Side-chain changes in a nanobody directed against an extradiol dioxygenase subunit

A protein surface that mixes aromatic rings with charged groups poses a double problem: a binder has to cover the nonpolar parts without stripping water from charges that it cannot pair. The site considered here is such a surface, formed by loops and helices of the extradiol ring-cleavage dioxygenase class III protein subunit B from Gammaproteobacteria. The binder is a 122-residue nanobody. All complexes are computed models, and all binding outcomes are predictions drawn from them rather than measurements.

Target sequence: MSNIAFVSHGGGPLPVLGDPAHTELVNTLKSLSTELPAKPSVIVVVSAHWETDGFEITASAQPDLLYDYYGFPDESYKLTYPALGAPELAQELTNKLSKNGIKARLNKVRGYDHGVFIPLMLMYPDASIPVLEVSVDNTLDPELHWKMGEELGRALPDDALIIGSGFSFHNMRAFFSPKTGSFKSVVNHFQTWLDDTITQESFSVEDVKERWKGWADIDGGRFCHPREEHLIPAIVCHGAAQKQGSAIPFEALGVEARHFKW

Starting nanobody: AVQLQASGGGFVQPGGSLRLSCAASGFLGFLKRVGWFRQAPGKEREFVSAIKPVTGTTYYADSVKGRFTISRDNSKNTVYLQMNSLRAEDTATYYCAADLVDDGEFDEPDYWGQGTQVTVSS

This is the structural model for those sequences.
Amino acid sequence: MSNIAFVSHGGGPLPVLGDPAHTELVNTLKSLSTELPAKPSVIVVVSAHWETDGFEITASAQPDLLYDYYGFPDESYKLTYPALGAPELAQELTNKLSKNGIKARLNKVRGYDHGVFIPLMLMYPDASIPVLEVSVDNTLDPELHWKMGEELGRALPDDALIIGSGFSFHNMRAFFSPKTGSFKSVVNHFQTWLDDTITQESFSVEDVKERWKGWADIDGGRFCHPREEHLIPAIVCHGAAQKQGSAIPFEALGVEARHFKW
Amino acid sequence: AVQLQASGGGFVQPGGSLRLSCAASGFLGFLKRVGWFRQAPGKEREFVSAIKPVTGTTYYADSVKGRFTISRDNSKNTVYLQMNSLRAEDTATYYCAADLVDDGEFDEPDYWGQGTQVTVSS
């Protein structure tokens, strides 16, 4: 049973609005959720949409939603996901992270951004499991985020679910560009590199860490991620898992992408 | 595709005020910044002001700080530029612009509207 997943959460609220370009994303998220624990004690979401100096962890007992998008239909701003927070676990986690050299603090007021509530509405629609959101560090440093992953894996209960929420392809301008053969080849090269990095059993942990350090130098890396905040949660997930995982390919917005599970 | 329609230009005396509007239509969900540039005859286009629609964060060129105010009405997908204490040097064609990324300077927007003329003269 996998208890760590990286999800590509799509374009704002579009996955829950019935957008045809997100059909595979929706179906693969629902399929993925059947391979994850049905009732984890907590869901910890590392979200690409929260960048801070050091790491922040939500600590509200009843967080609101943060509708961090613009230009969508009115119903998008009325979506609900009434999952409770876990403020005691958040405090314990923050203490453990700090003790192990991770700059971390609580945020007692921030609600969940769409990187949290959109995939969870599809994967855990009852909203019956407590949720914590964790930021990415604004340096976007692979090595720091691998270490953050390691410390999350050690600090959380064995029955916790860790979700990294980003998108394995995140080039906003490219979604509106012609999808030529050259375009598809460049994207495929990097998505295949992600597959190899995350799934190849012959790679040691040290091989994987070195590959993550060099992701931006890989052909297609910066094309897929001109800025890497949507990739970084995958590194946290991989560091938490400390093992090779499985790839879940799909297409959204005319572009191939991945979820991963460990 | 995004279309930007700028309006509200006109003739005004020095010290006067105008309000420009930029109405956006099309696929807006991924816009990160919307703002204004201006170009006087014989000069290069220059940045005036920008706003992030999601957060409301605003930016101003030094030449307009304290006189111009950018604001938004997300229910109408419209951004406004309130221009007060207008001067002759504010005379220009004003262009609404938008980009899909927030990766530094707002100097090469992805989308441009048609210009609206502002003329400040006695």

Residues are numbered sequentially along each chain, not by an antibody convention. In the nanobody's CDR1, F27 lies against target L14 and F176, and F30 against target G11, M172 and F176. In CDR2, V54 covers the target loop from D68 to Y70, while P53 and the framework residue N74 meet target Y70. In CDR3, L100 spans target M172, R173 and F176, V101 rests on target R173, and D110 forms a salt bridge with that arginine. Each mutant is made from, and compared with, the working design, meaning the best sequence so far.

The double change L100Y/V101D is predicted to be neutral, and the working design stays as it is. Tyrosine reaches the same target residues as leucine, M172, R173 and F176, whereas aspartate keeps only a glancing contact with R173. Placing an acid near this arginine brings no net gain here, although the two changes could offset each other.

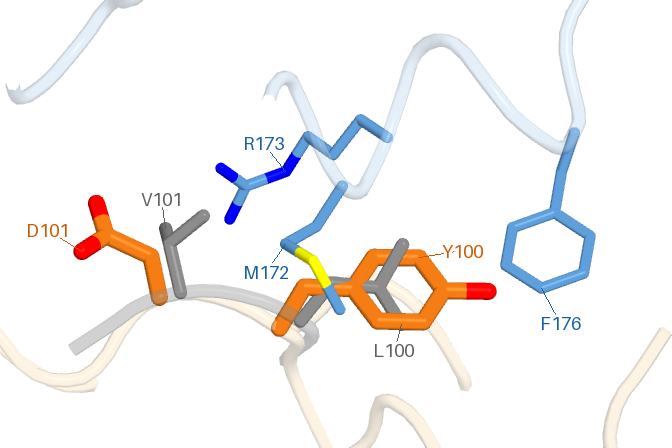
L100Y/V101D beside target M172, R173 and F176, with old side chains in gray, new ones in orange and target residues in blue. The close-ups each come from a single predicted structure, whose polar contacts are dashed; the text goes by what most predictions agree on, which may be fewer bonds.

V54N is predicted to be strongly deleterious. Valine lies against target D68, Y69 and Y70, but the mutant cannot be placed reliably on the target. Asparagine is similar in size and much more polar, which suggests that this loop favors a nonpolar partner that is easily removed from water.

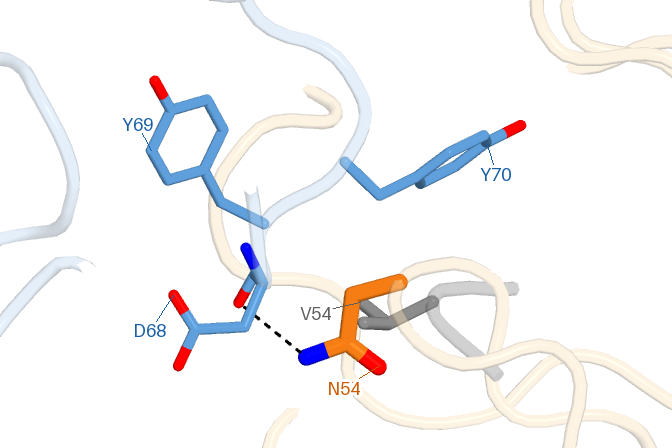
V54N with target D68, Y69 and Y70.

The P53Y/V54M mutant ranks far lower. The original CDR2 pair fits against the target loop around Y70, and the mutant has no dependable binding geometry. Methionine preserves nonpolar character, so added bulk or altered shape is a plausible cause, but neither change is tested alone.

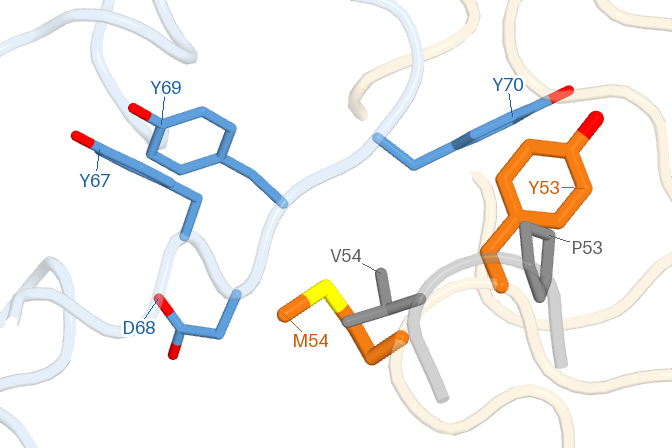
P53Y/V54M laid onto the earlier design's pose, with target Y67, D68, Y69 and Y70.

With F30W, the nanobody is predicted to bind more weakly. Phenylalanine sits among target G11, M172 and F176, and the position of its replacement is uncertain. Aromatic character alone appears insufficient, perhaps because the larger indole does not fit the same space.

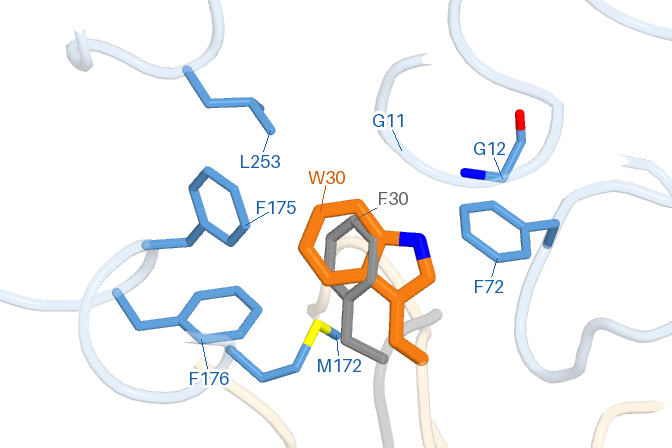
F30W among target G11, F72, M172, F175 and F176.

L28W/F30Q is predicted to destabilize the complex. Binder L28 only grazes target Y70 and G71, whereas F30 is well seated against G11, M172 and F176. The mutant yields no trustworthy arrangement. Exchanging the phenyl ring for a polar amide is a likely cost, though the bulky tryptophan may also contribute.

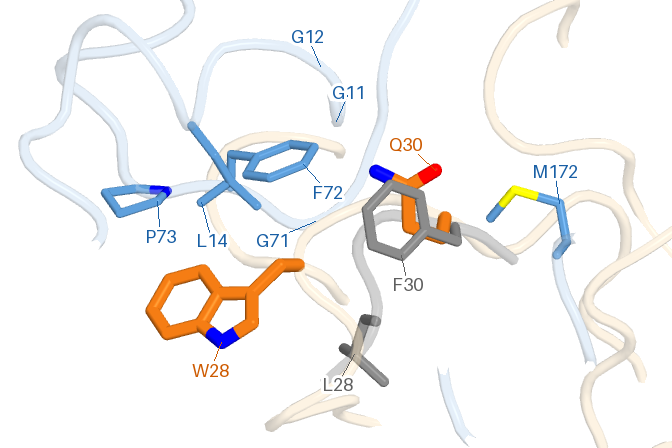
L28W/F30Q with target G11, L14, G71, F72 and M172.

P53L/V54N is predicted to bind much more weakly. The modeling leaves unresolved what replaces the CDR2 contacts with target D68, Y69 and Y70. Because V54N alone produces a large drop, it could account for this one, and little can be concluded about the leucine.

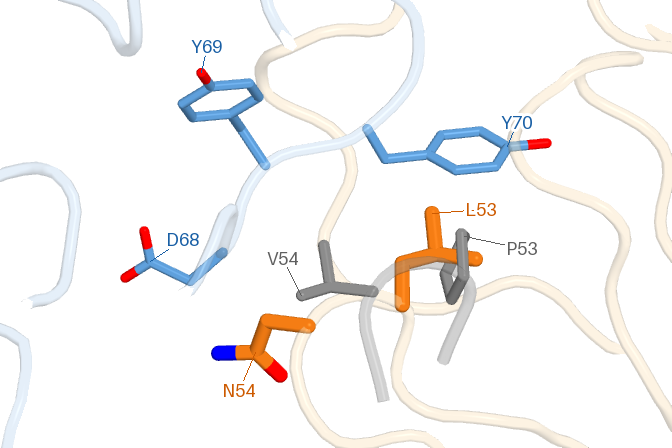
P53L/V54N beside target D68, Y69 and Y70.

G29K, in CDR1, ranks lower. The glycine lies at the edge of contact with target Y70, G71 and F72, and the lysine mutant has no well-defined placement. A long charged side chain may crowd this loop, or CDR1 may need the backbone freedom of glycine.

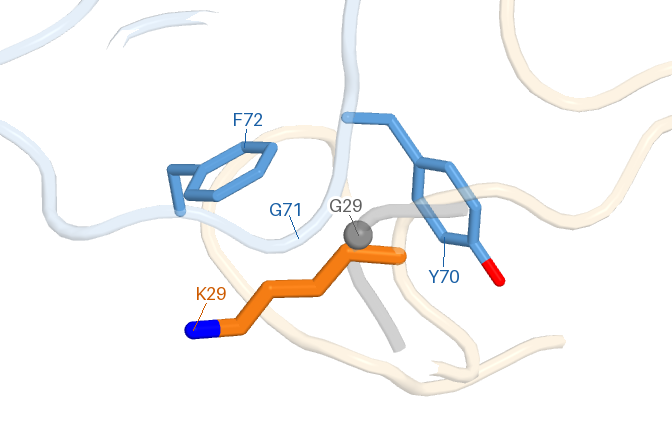
G29K near target Y70, G71 and F72.

The CDR3 pair D110R/Y111T is predicted to destabilize the complex severely. Binder D110 pairs with target R173, while Y111 only brushes target F176. No reliable model of the mutant complex emerges, but reversing the charge would turn attraction to R173 into repulsion. An effect of losing the tyrosine cannot be excluded.

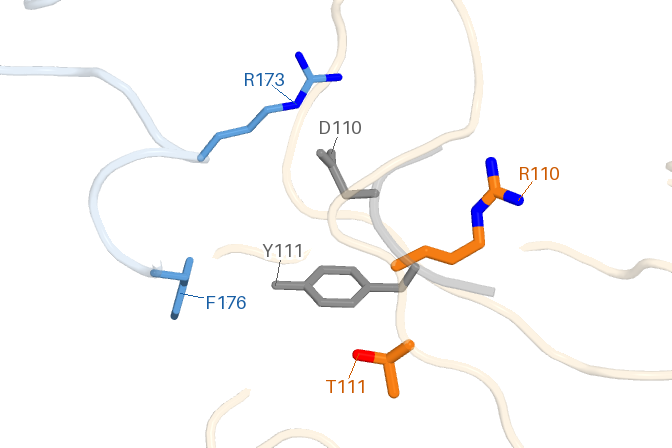
D110R/Y111T with target R173 and F176.

K32R/D103Y is predicted to be beneficial, and both changes enter the working design. Binder position 32 has no persistent contact with the target as either lysine or arginine. D103 also has none, but Y103 lies against target R227. An aromatic ring suits the flat cationic head and aliphatic stem of arginine, making this contact a plausible source of the gain, although an indirect contribution from R32 is possible.

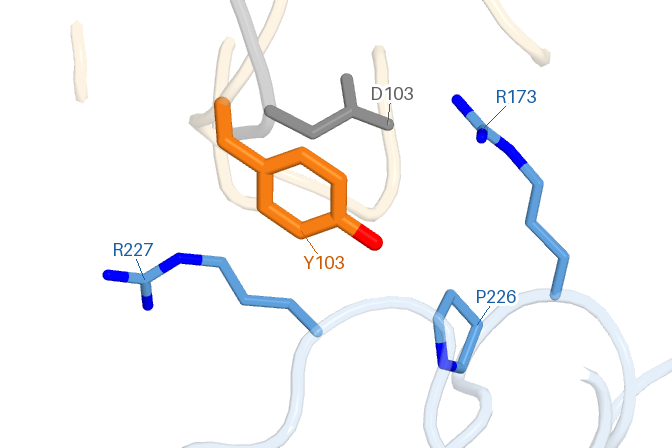
D103Y with target R173, P226 and R227.

The L100I/Y103D mutant is predicted to bind more weakly. Isoleucine retains the contacts with target M172, R173 and F176, and aspartate in this model still reaches R227. Elsewhere, a salt bridge that the working design makes between binder D99 and target R173 disappears. The cost could come from that loss, the missing ring or the different branching at position 100.

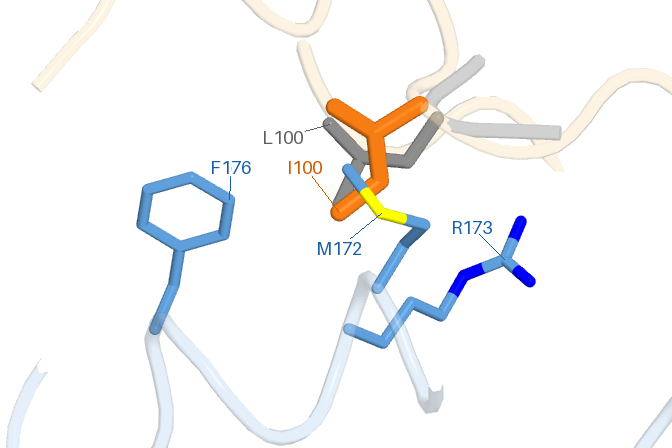
L100I against target M172, R173 and F176.

D99W is predicted to stabilize the complex and is carried forward. This CDR3 change gives up the salt bridge to target R173, and the tryptophan only skims that residue. The contacts do not explain the gain, but the result shows that a modeled salt bridge can be dispensable.

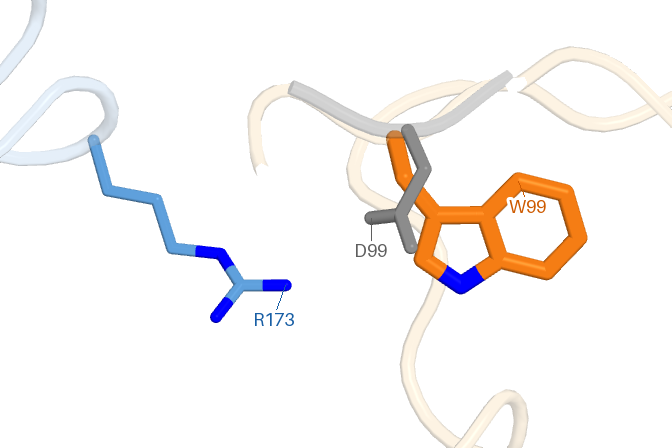
D99W beside target R173.

F27E/L28M is predicted to be deleterious. Glutamate still meets target F176, and methionine makes fuller contact with G71 than leucine does, but binder F30 loses its contact with target G11. A carboxylate is a poor substitute for a phenyl ring beside F176, and the changes may also shift the seating of CDR1.

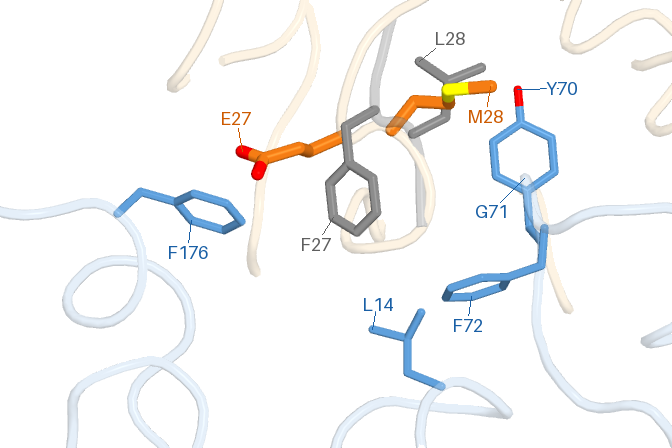
F27E/L28M with target L14, Y70, G71, F72 and F176.

F27K/L100F ranks far below the working design. Lysine fails to keep the contact with target F176, whereas F100, like leucine in the working design, touches R173 and F176. Binder L28 gains contact with target G71, but F30 parts from target G11 and L14. Since an aromatic residue at position 100 is tolerated in L100Y/V101D, disruption of CDR1 is the likelier explanation.

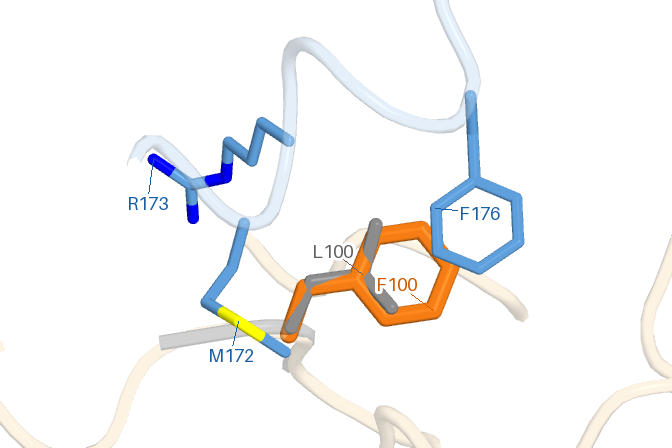
L100F with target M172, R173 and F176.

F30I/V101I is predicted to weaken binding greatly. In the working design, F30 is surrounded by target G11, L14, F72, M172, F176 and L253, and V101 adjoins R173. How the mutant would sit is unclear. Isoleucine probably cannot fill this nonpolar recess as a flat ring does, though the added bulk at position 101 may share responsibility.

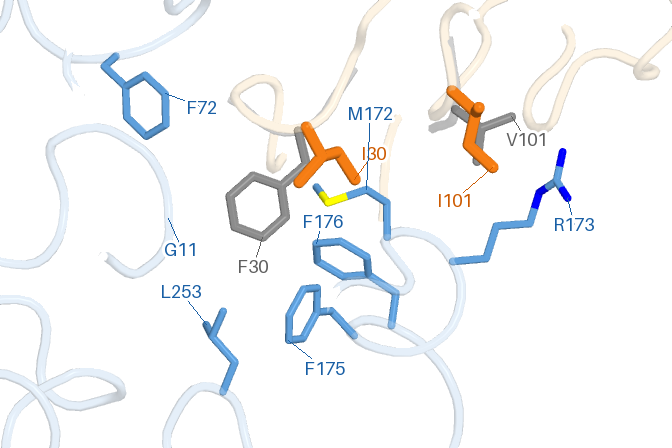
F30I/V101I among target G11, F72, M172, R173, F175, F176 and L253.

For L28I/Y103N, the prediction is strongly deleterious. Isoleucine turns a marginal approach to target Y70 and G71 into closer contact, while asparagine loses the tyrosine's hold on R227. The result is consistent with a useful ring at binder position 103, although branching near the backbone at position 28 could also be unfavorable.

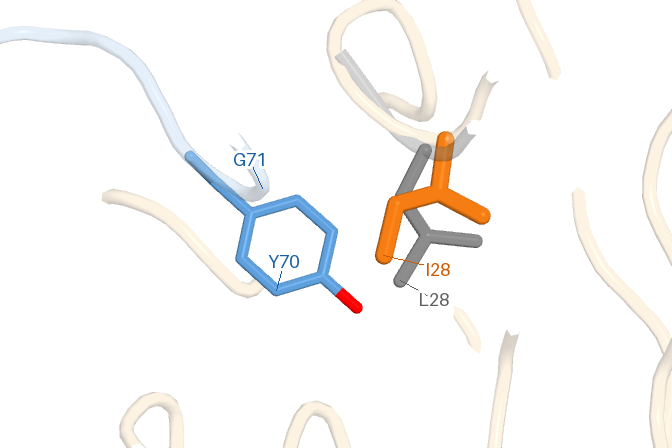
L28I beside target Y70 and G71.

The P53L/P109A mutant is predicted to bind more tightly and becomes the working design. Leucine, like proline, rests on target Y70, and CDR3 position 109 makes no lasting target contact before or after. Elsewhere, binder F30 gains target F175, and framework N77 forms a hydrogen bond to target Y70. Replacing either proline may let the loops settle differently. The outcome also supports V54N as the main liability in P53L/V54N.

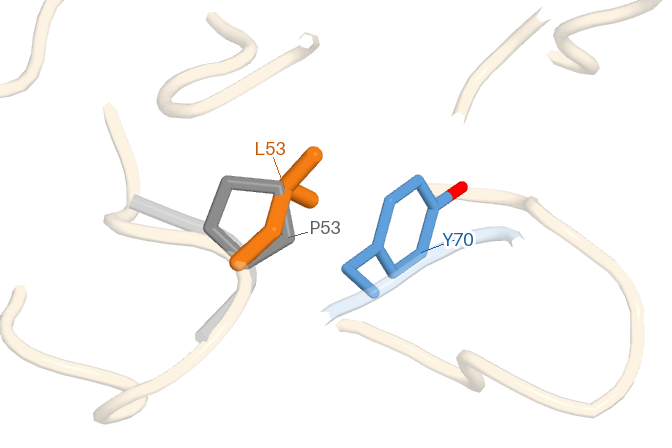
P53L against target Y70.

L28I/L100I ranks much lower. I28 lies more fully against target Y70 and G71, and I100 keeps M172, R173 and F176. However, binder F27 loses target F72, and binder F30 loses target F175. Isoleucine branches closer to the backbone than leucine, so one or both changes may displace these CDR1 rings even though side-chain size is conserved.

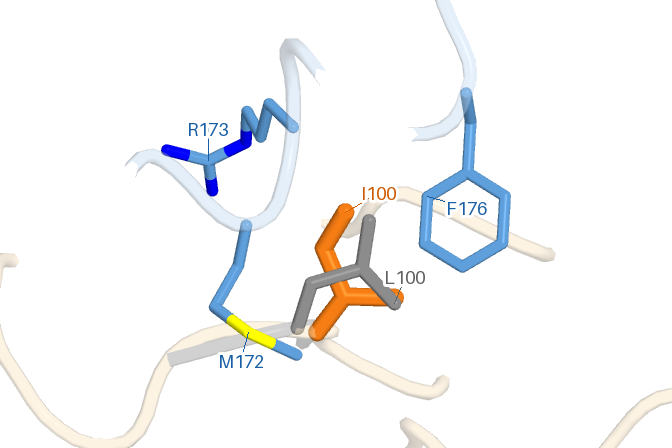
L100I beside target M172, R173 and F176.

The best design overall is K32R/P53L/D99W/D103Y/P109A. It ranks far higher than the starting nanobody, and its interface is modeled with confidence.

Final nanobody: AVQLQASGGGFVQPGGSLRLSCAASGFLGFLRRVGWFRQAPGKEREFVSAIKLVTGTTYYADSVKGRFTISRDNSKNTVYLQMNSLRAEDTATYYCAAWLVDYGEFDEADYWGQGTQVTVSS

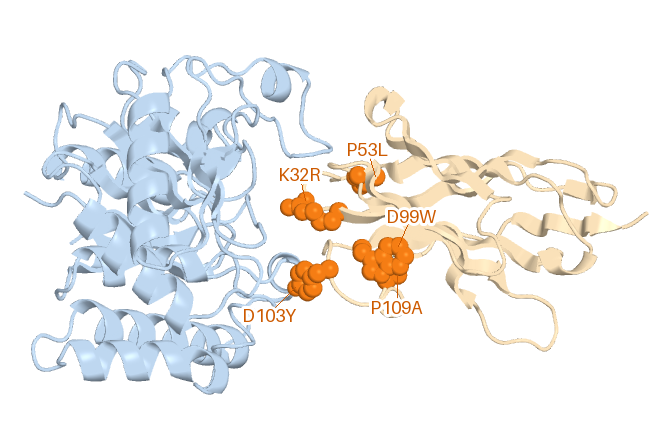
The whole final complex, with the target in pale blue, the binder in pale orange and side chains that differ from the start as orange spheres.

The predictions favor a binder with a nonpolar center. Phenylalanine at position 30 meets target G11, M172, F175 and F176, phenylalanine at 27 meets F72 and F176, and leucine at 100 spans M172, R173 and F176. The target loop from D68 to Y70 favors a compact nonpolar valine at 54, with binder L31, L53, N74 and the hydrogen-bonding N77 gathered around Y70. The target arginines take different partners: R173 is met by an acid at 110 and valine at 101, and R227 by an aromatic ring at 103. Tryptophan is preferred to aspartate at 99, for reasons that the contacts leave open.

The predictions disfavor asparagine at binder position 54, lysine at 29 and tryptophan at 30. On the less direct evidence of paired changes, they also argue against a charge at 27, other replacements of F30, charge reversal at 110, removal of the ring at 103, and isoleucine at 28 or 100. Closer contact at position 28 accompanies only lower-ranking mutants, so keeping the CDR1 rings seated appears to matter more than adding contact beside them.